Reading a minibinder interface on an ultraviolet N-glycosylase/AP lyase

The target is an ultraviolet N-glycosylase/AP lyase from an unclassified member of the Verrucomicrobiota, possibly a single domain of it: MNRRDLLSAHAKLAKLYAPVGFKPGGDPLGQLIQTILSQNTSDINSERAYRNLRRRFPTWHAVMDAPTRRVADSIRSGGLANIKAPRIQQVLRLIQKQEGRLSLARLRRMSNSEGMAYLSNMHGIGAKTAACVLLFSLGRPVMPVDTHVHRVTRRLGWALEKARPEEVGPLLERLLPPRLVLSMHIYLVRHGRRICKAQRPLCAECPLSARCAFARKRS

The starting minibinder has 67 residues: MIKYVEQYDENGKAKFYAAIDTDTREILATIDKNPKDLTQDELDEEIAESGGGYDQDLFADALDDLQ

Modelled complex:
Amino acid sequence: MNRRDLLSAHAKLAKLYAPVGFKPGGDPLGQLIQTILSQNTSDINSERAYRNLRRRFPTWHAVMDAPTRRVADSIRSGGLANIKAPRIQQVLRLIQKQEGRLSLARLRRMSNSEGMAYLSNMHGIGAKTAACVLLFSLGRPVMPVDTHVHRVTRRLGWALEKARPEEVGPLLERLLPPRLVLSMHIYLVRHGRRICKAQRPLCAECPLSARCAFARKRS
Amino acid sequence: MIKYVEQYDENGKAKFYAAIDTDTREILATIDKNPKDLTQDELDEEIAESGGGYDQDLFADALDDLQ
Repeated sequence: MNRRDLLSAHAKLAKLYAPVGFKPGGDPLGQLIQTILSQNTSDINSERAYRNLRRRFPTWHAVMDAPTRRVADSIRSGGLANIKAPRIQQVLRLIQKQEGRLSLARLRRMSNSEGMAYLSNMHGIGAKTAACVLLFSLGRPVMPVDTHVHRVTRRLGWALEKARPEEVGPLLERLLPPRLVLSMHIYLVRHGRRICKAQRPLCAECPLSARCAFARKRS
Repeated sequence: MIKYVEQYDENGKAKFYAAIDTDTREILATIDKNPKDLTQDELDEEIAESGGGYDQDLFADALDDLQ
């Protein structure tokens, strides 16, 4: 698998899944909290939970200092509120301690690897969440590897079948032009949801099937 | 029927349960309390409050455990 193969696949996926529909931006702290709320839940639930949290608590200091039960109540619609509420508060308290204020602005002065390490050392924050913050809020070309990206890249033969998610991200980052990381991530997620499903993938409809390791084994 | 399947978050540090309709194989809700500690009315309320729309691939292992 080489850069030419990735660029060809990107072009084919763009025909199905473009446009991306948003640009990176916004507050990286808000993105971190949104990504925590998205853990093990649906987009509908996590978006509603974030809206309720921001409506109920106008500042991040208010979230950090509130009784945990009140934070949990505000995000109950997102699922797992009793797990996520203390996780959010612990992260806010750590950021306040490390930065002297509730801000992740210092990320803009870190390298990608420094930012990944800084974020992923927080309790309950793994590589995928850290990459989401860097990519979606700061536009950094760091590949978040969720279940869809992980499955699709292994099936295509871009990564080894036994590759862990934390091995897949750097592999793709080395080969992709930085400007294509966001779109490739979005296309791979959409592809995993719509065609390259975990159960009963729709390989007959897949534009990548001719060169797909998984599809060739089934023929 | 509805089955409650034990799950762990991405970091394996917190236990939770997926409420799954065994006939449709739909994920109905995630619950952070032990279902044995809840009444049927409380379980029904947890499910009713969920917005749905779960991606089955997020819980592929739980779906496999049903069989």

The site combines helices and loops. It includes the target's Q39 to R48 stretch, a nonpolar patch at L80 and I83, a loop around G124, and basic residues such as R76, R87, K128, R151 and R193. Every structure and every statement about binding here comes from computation, with no experiment behind it.

Each design makes replacements in the parent sequence, meaning the best one so far, and is compared with it. The starting minibinder is the first parent sequence.

1. What happens with A14->M in a binder loop and F16->Q in the second strand? The pair is predicted to weaken binding greatly. In the parent sequence, A14 rests against the target's I83, and F16 lies on the target's N40 and L80. The new design has no reliable bound model. Methionine may crowd a space suited to alanine, and glutamine gives up a broad nonpolar face, but their effects cannot be separated. Neither is kept.

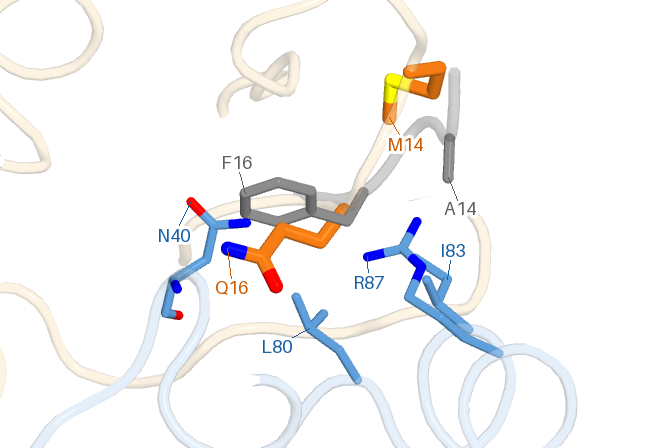
F16->Q and A14->M are laid onto the earlier pose near target N40, L80, I83 and R87, with old side chains gray, new ones orange and target residues blue. Here and below, any dashes link polar atoms that lie close in one sampled model; a bond that most other predictions lack is treated as absent in the text.

2. How does L58->E, in the binder's second helix, fare? It underperforms in silico by a wide margin and is dropped. L58 only grazes the target's T41 and T147. With glutamate, the binder docks differently: E58 lies against the target's K197, Q199 and R200 and hydrogen bonds to the backbone from A198 to R200. The leucine may help hold the original arrangement, and contacts gained in another pose need not make up for leaving it.

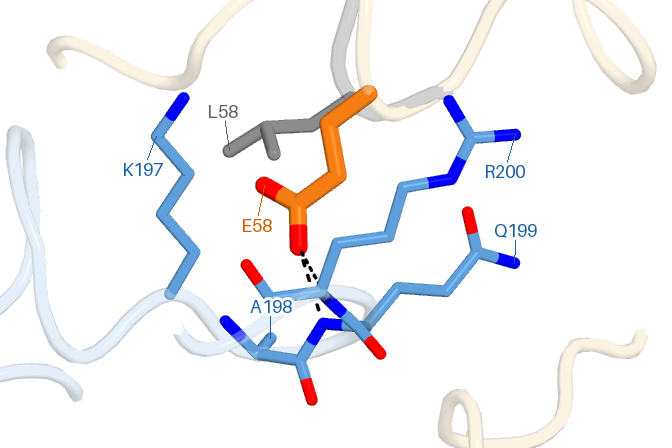
L58->E is shown near target K197, A198, Q199 and R200, with the old binder laid onto the new pose.

3. What follows from Y54->Q in the loop between the binder's helices, together with F59->S in the second helix? These replacements are expected to hurt badly, and are set aside. Y54 sits against the target's T41 and hydrogen bonds to its N45, while F59 just brushes its N40. Without these rings, the binder cannot be placed with confidence. Glutamine can hydrogen bond but lacks tyrosine's flat surface, and F59 may support the binder's own fold. Either loss could be responsible.

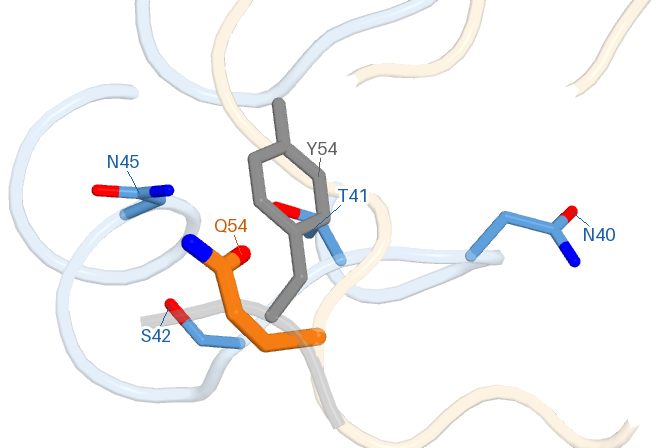
Y54->Q is shown with target N40, T41, S42 and N45.

4. What about F16->K in the second strand, with S50->I just after the first helix? The combination is computed to be highly unfavorable, so the parent sequence stays. F16 covers the target's N40 and L80, and S50 sits at the fringe of its N45 and R48. No trustworthy complex emerges for the new design. Lysine would bring a charge to a leucine on an already basic target, while isoleucine adds branched bulk in a polar spot. Both are plausible causes.

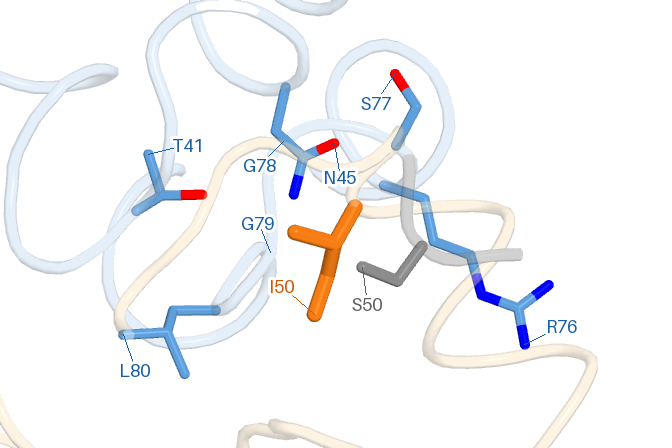
S50->I is laid onto the earlier pose near target T41, N45 and R76 to L80.

5. What is the effect of the binder loop replacements D32->N and Y54->S? Together they are predicted to impair binding severely, and are discarded. D32 nestles against the target's L80, N82 and I83, hydrogen bonding to the backbone of A81 and N82 and to the N82 side chain. The new design's placement is too uncertain to read. A carboxylate is a good acceptor for backbone NH groups, and asparagine swaps one of its oxygens for a donor. Serine also removes the ring that meets the target's T41, so blame cannot be assigned to D32->N alone.

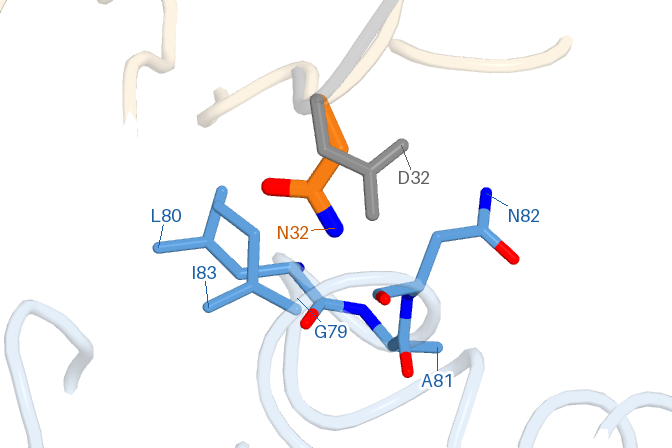
D32->N is laid onto the earlier pose beside target G79 to I83.

6. How does the binder respond to I31->L in the third strand and D55->S ahead of the second helix? This design underperforms in silico and is not carried forward. Either side chain at position 31 only skims the target's L80. D55, however, forms a salt bridge with the target's R193 and a hydrogen bond with its H148, whereas S55 keeps just a faint touch on H148. The lost charge pairing is the likelier cause, though it is not tested alone here.

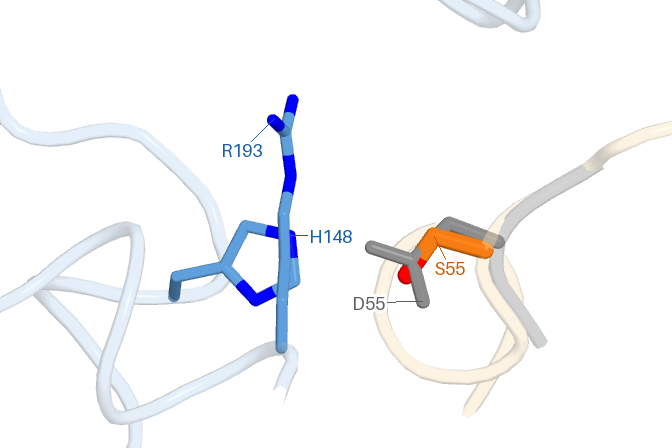
D55->S is shown with target H148 and R193.

7. What does F16->L do by itself? It is predicted to weaken binding, and phenylalanine stays. Leucine still lies on the target's N40 and L80, and the binder's E10 even gains contact with the target's Q39 and a backbone hydrogen bond to N40. The contacts therefore do not explain the result. One inference is that a flat aromatic ring covers this surface better than a smaller, branched side chain.

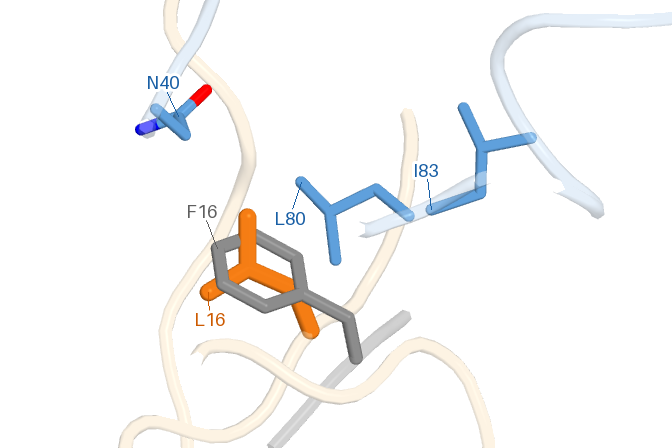
F16->L is shown with target N40, L80 and I83.

8. What comes of K13->L in a binder loop, together with F16->Y? The design outperforms the parent sequence in silico and takes its place, with both replacements. Y16 keeps the ring against the target's N40 and L80. K13 only grazes the target's H123, and L13 lightly touches R87, H123 and G124. Nearby, the binder's E10 engages the target's Q39 and N40, and its N11 gains a hydrogen bond to the target's G126 backbone. Removing a positive charge near R87 may help, as may the tyrosine, but neither is isolated. The E10 contacts also appear with F16->L, so they are not enough to explain the gain.

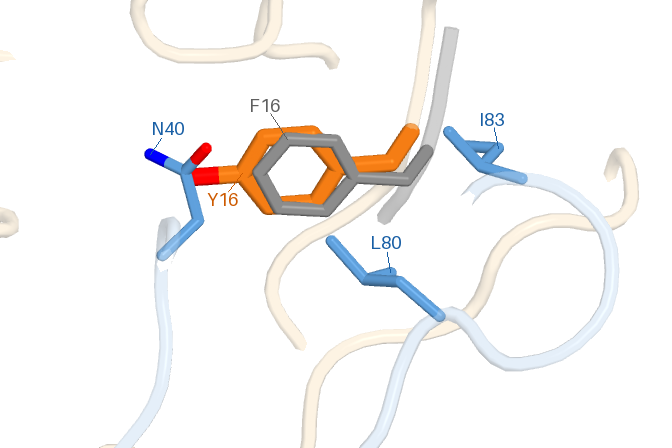
F16->Y is shown with target N40, L80 and I83.

9. What changes with L13->D in that loop and I31->V in the third strand? The pair is computed to be about neutral, and the parent sequence is retained. D13 makes the same glancing contacts as leucine with the target's R87, H123 and G124, and V31 stays at the edge of its L80. Unless opposing effects cancel, both positions have some freedom, and position 13 does not seem to need a nonpolar side chain.

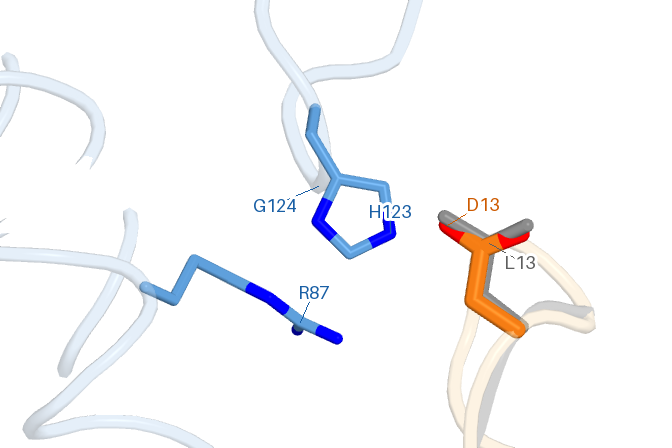
L13->D is shown with target R87, H123 and G124.

10. Where does the single replacement D55->Y lead? It is expected to hurt a great deal and is rejected. The aspartate pairs with the target's H148 and R193, and with tyrosine there is no dependable bound pose. This design isolates position 55. Tyrosine removes the charge and adds much bulk, so, taken with the earlier serine, it suggests that a compact acid suits this spot.

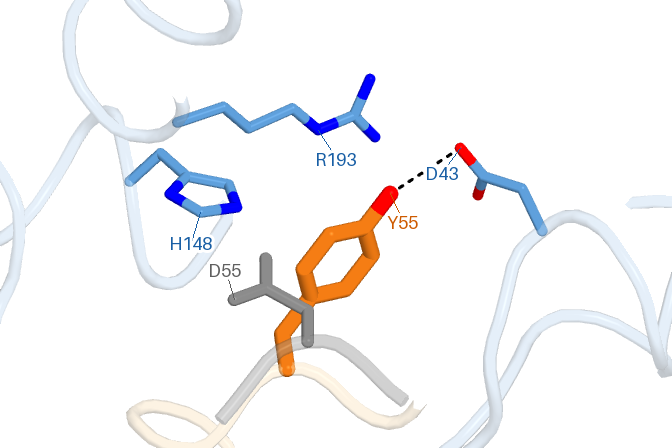
D55->Y is shown with target D43, H148 and R193.

11. How do G52->L and D55->S, both in the loop between the helices, compare with the parent sequence? They are predicted to impair binding, and neither is adopted. L52 keeps the glycine's backbone hydrogen bond to the target's S42 and adds one to N45. However, the backbone bonds from binder E49 to target R48 and from binder G51 to target N45 disappear, and S55 has no lasting contact with H148 or R193. Leucine may reshape the loop, although the missing aspartate could account for the decline on its own.

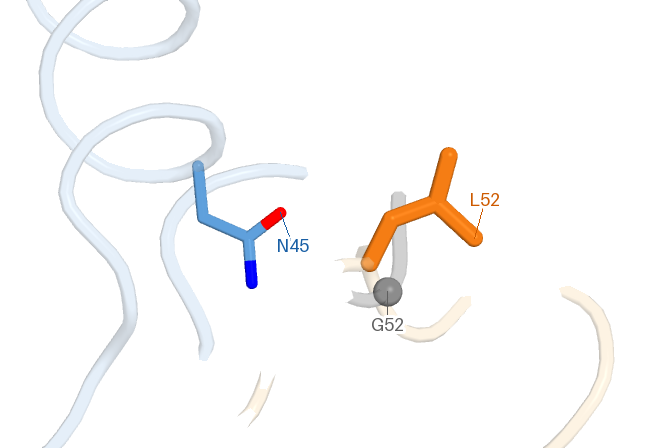
G52->L is shown with target N45.

12. What does E10->K, a charge reversal in a binder loop, bring? It is computed to be unfavorable, so glutamate remains. E10 forms a salt bridge with the target's K128, hydrogen bonds to its Q39 and T129, and uses its own backbone to bond to N40. K10 holds no stable contact, and the binder's N11 loses its bond to the target's G126. Repulsion from K128 probably contributes to loosening this loop.

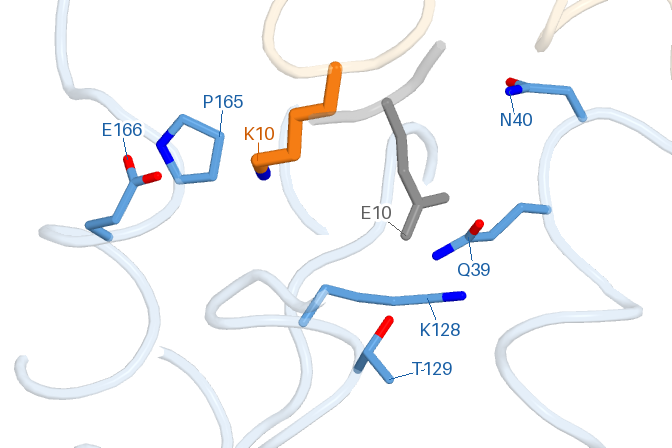
E10->K is shown with target Q39, N40, K128 and T129.

13. And N11->A, at the next position? It is predicted to leave binding essentially unchanged, and the parent sequence stands. N11 hydrogen bonds to the target's backbone at G124 and G126. Alanine gives up those bonds but still rests on G124, while the binder's T30 gains a hydrogen bond to the target's N40 backbone. The asparagine's bonds may be worth little, or the new one may offset them.

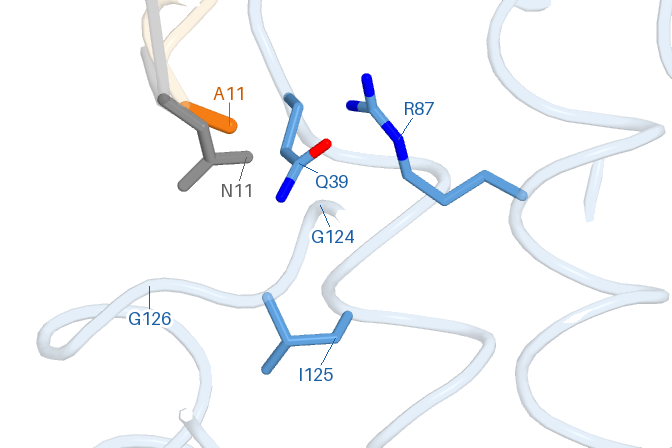
N11->A is shown with target Q39, R87 and G124 to G126.

14. What results from E49->I in the binder's first helix? The replacement is predicted to strengthen binding, and this design becomes the parent sequence. E49 forms a salt bridge with the target's R76 in the starting design, but by this stage shows only a backbone hydrogen bond to the target's R48. I49 keeps that bond and also lies against R76. Arginine has a hydrocarbon stem and a flat end, so a nonpolar neighbor plausibly serves it better than an acid that no longer pairs with it.

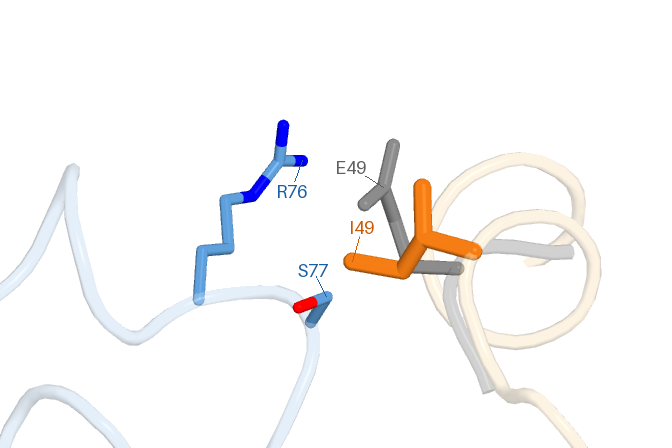
E49->I is shown with target R76 and S77.

15. How do the binder loop replacements N11->D and G52->S turn out? The design underperforms in silico and is not kept. S52 preserves the backbone hydrogen bond to the target's S42. D11 loses the bonds to the target's G124 and G126 and hardly meets G124, and the binder's E10 lets go of the target's Q39 and N40. Since alanine is tolerated at position 11, the lost asparagine bonds are an unlikely explanation alone. An added charge may disturb the loop, though serine could contribute too.

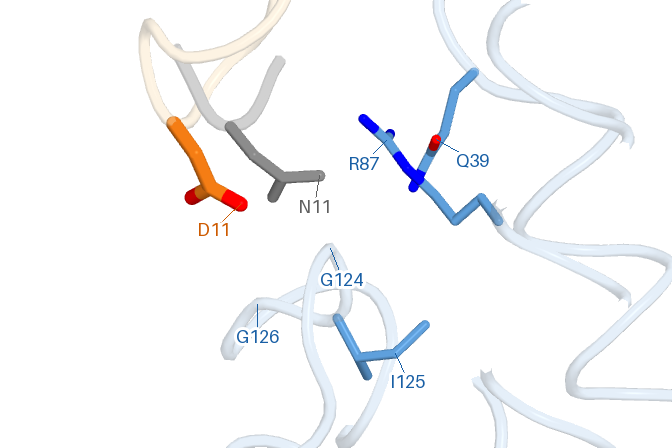
N11->D is shown with target Q39, R87 and G124 to G126.

The best design overall is design 14, which carries K13->L, F16->Y and E49->I. It has a confidently modelled interface and far outperforms the starting design in silico: MIKYVEQYDENGLAKYYAAIDTDTREILATIDKNPKDLTQDELDEEIAISGGGYDQDLFADALDDLQ

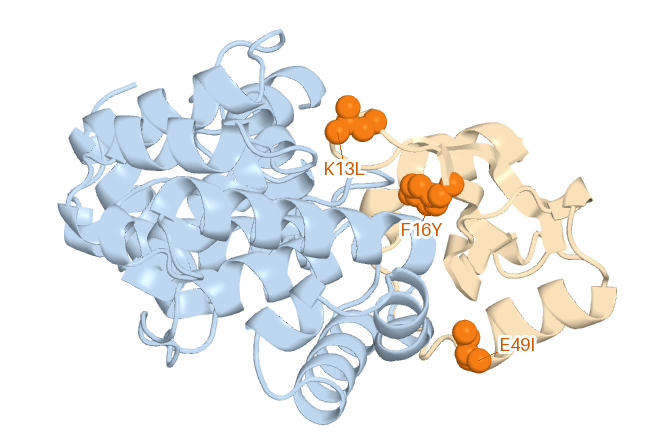
The whole final complex is shown with the target pale blue, the binder pale orange and the side chains that differ from the start as orange spheres.

The predictions favor a binder that meets this target's basic residues with well-placed acids. The best evidence is for binder D55, facing target H148 and R193, and binder E10, facing target K128, Q39 and T129. Binder D32 on the target's A81 and N82 also looks worth keeping, though it is never replaced alone. Untested contacts complete the pattern: binder D9 with target R87, binder E45 and E46 with target R76, and binder D57 with target R151.

Among these charges, the models prefer an aromatic ring at binder position 16, over target N40 and L80, and isoleucine at position 49, against target R76. They favor retaining binder L58 and, on evidence from paired replacements, Y54 by target T41 and N45, the small A14 by target I83, and G52 in the loop that bonds to target S42. Binder position 11 accepts alanine, and positions 13 and 31 appear to allow some variety.

The changes they disfavor are a positive charge at binder position 10, loss of the ring at 16, loss of the acid at 55 and an acid at 58. An extra contact is not in itself a sign of stronger predicted binding, especially when the pose shifts or neighboring bonds are lost.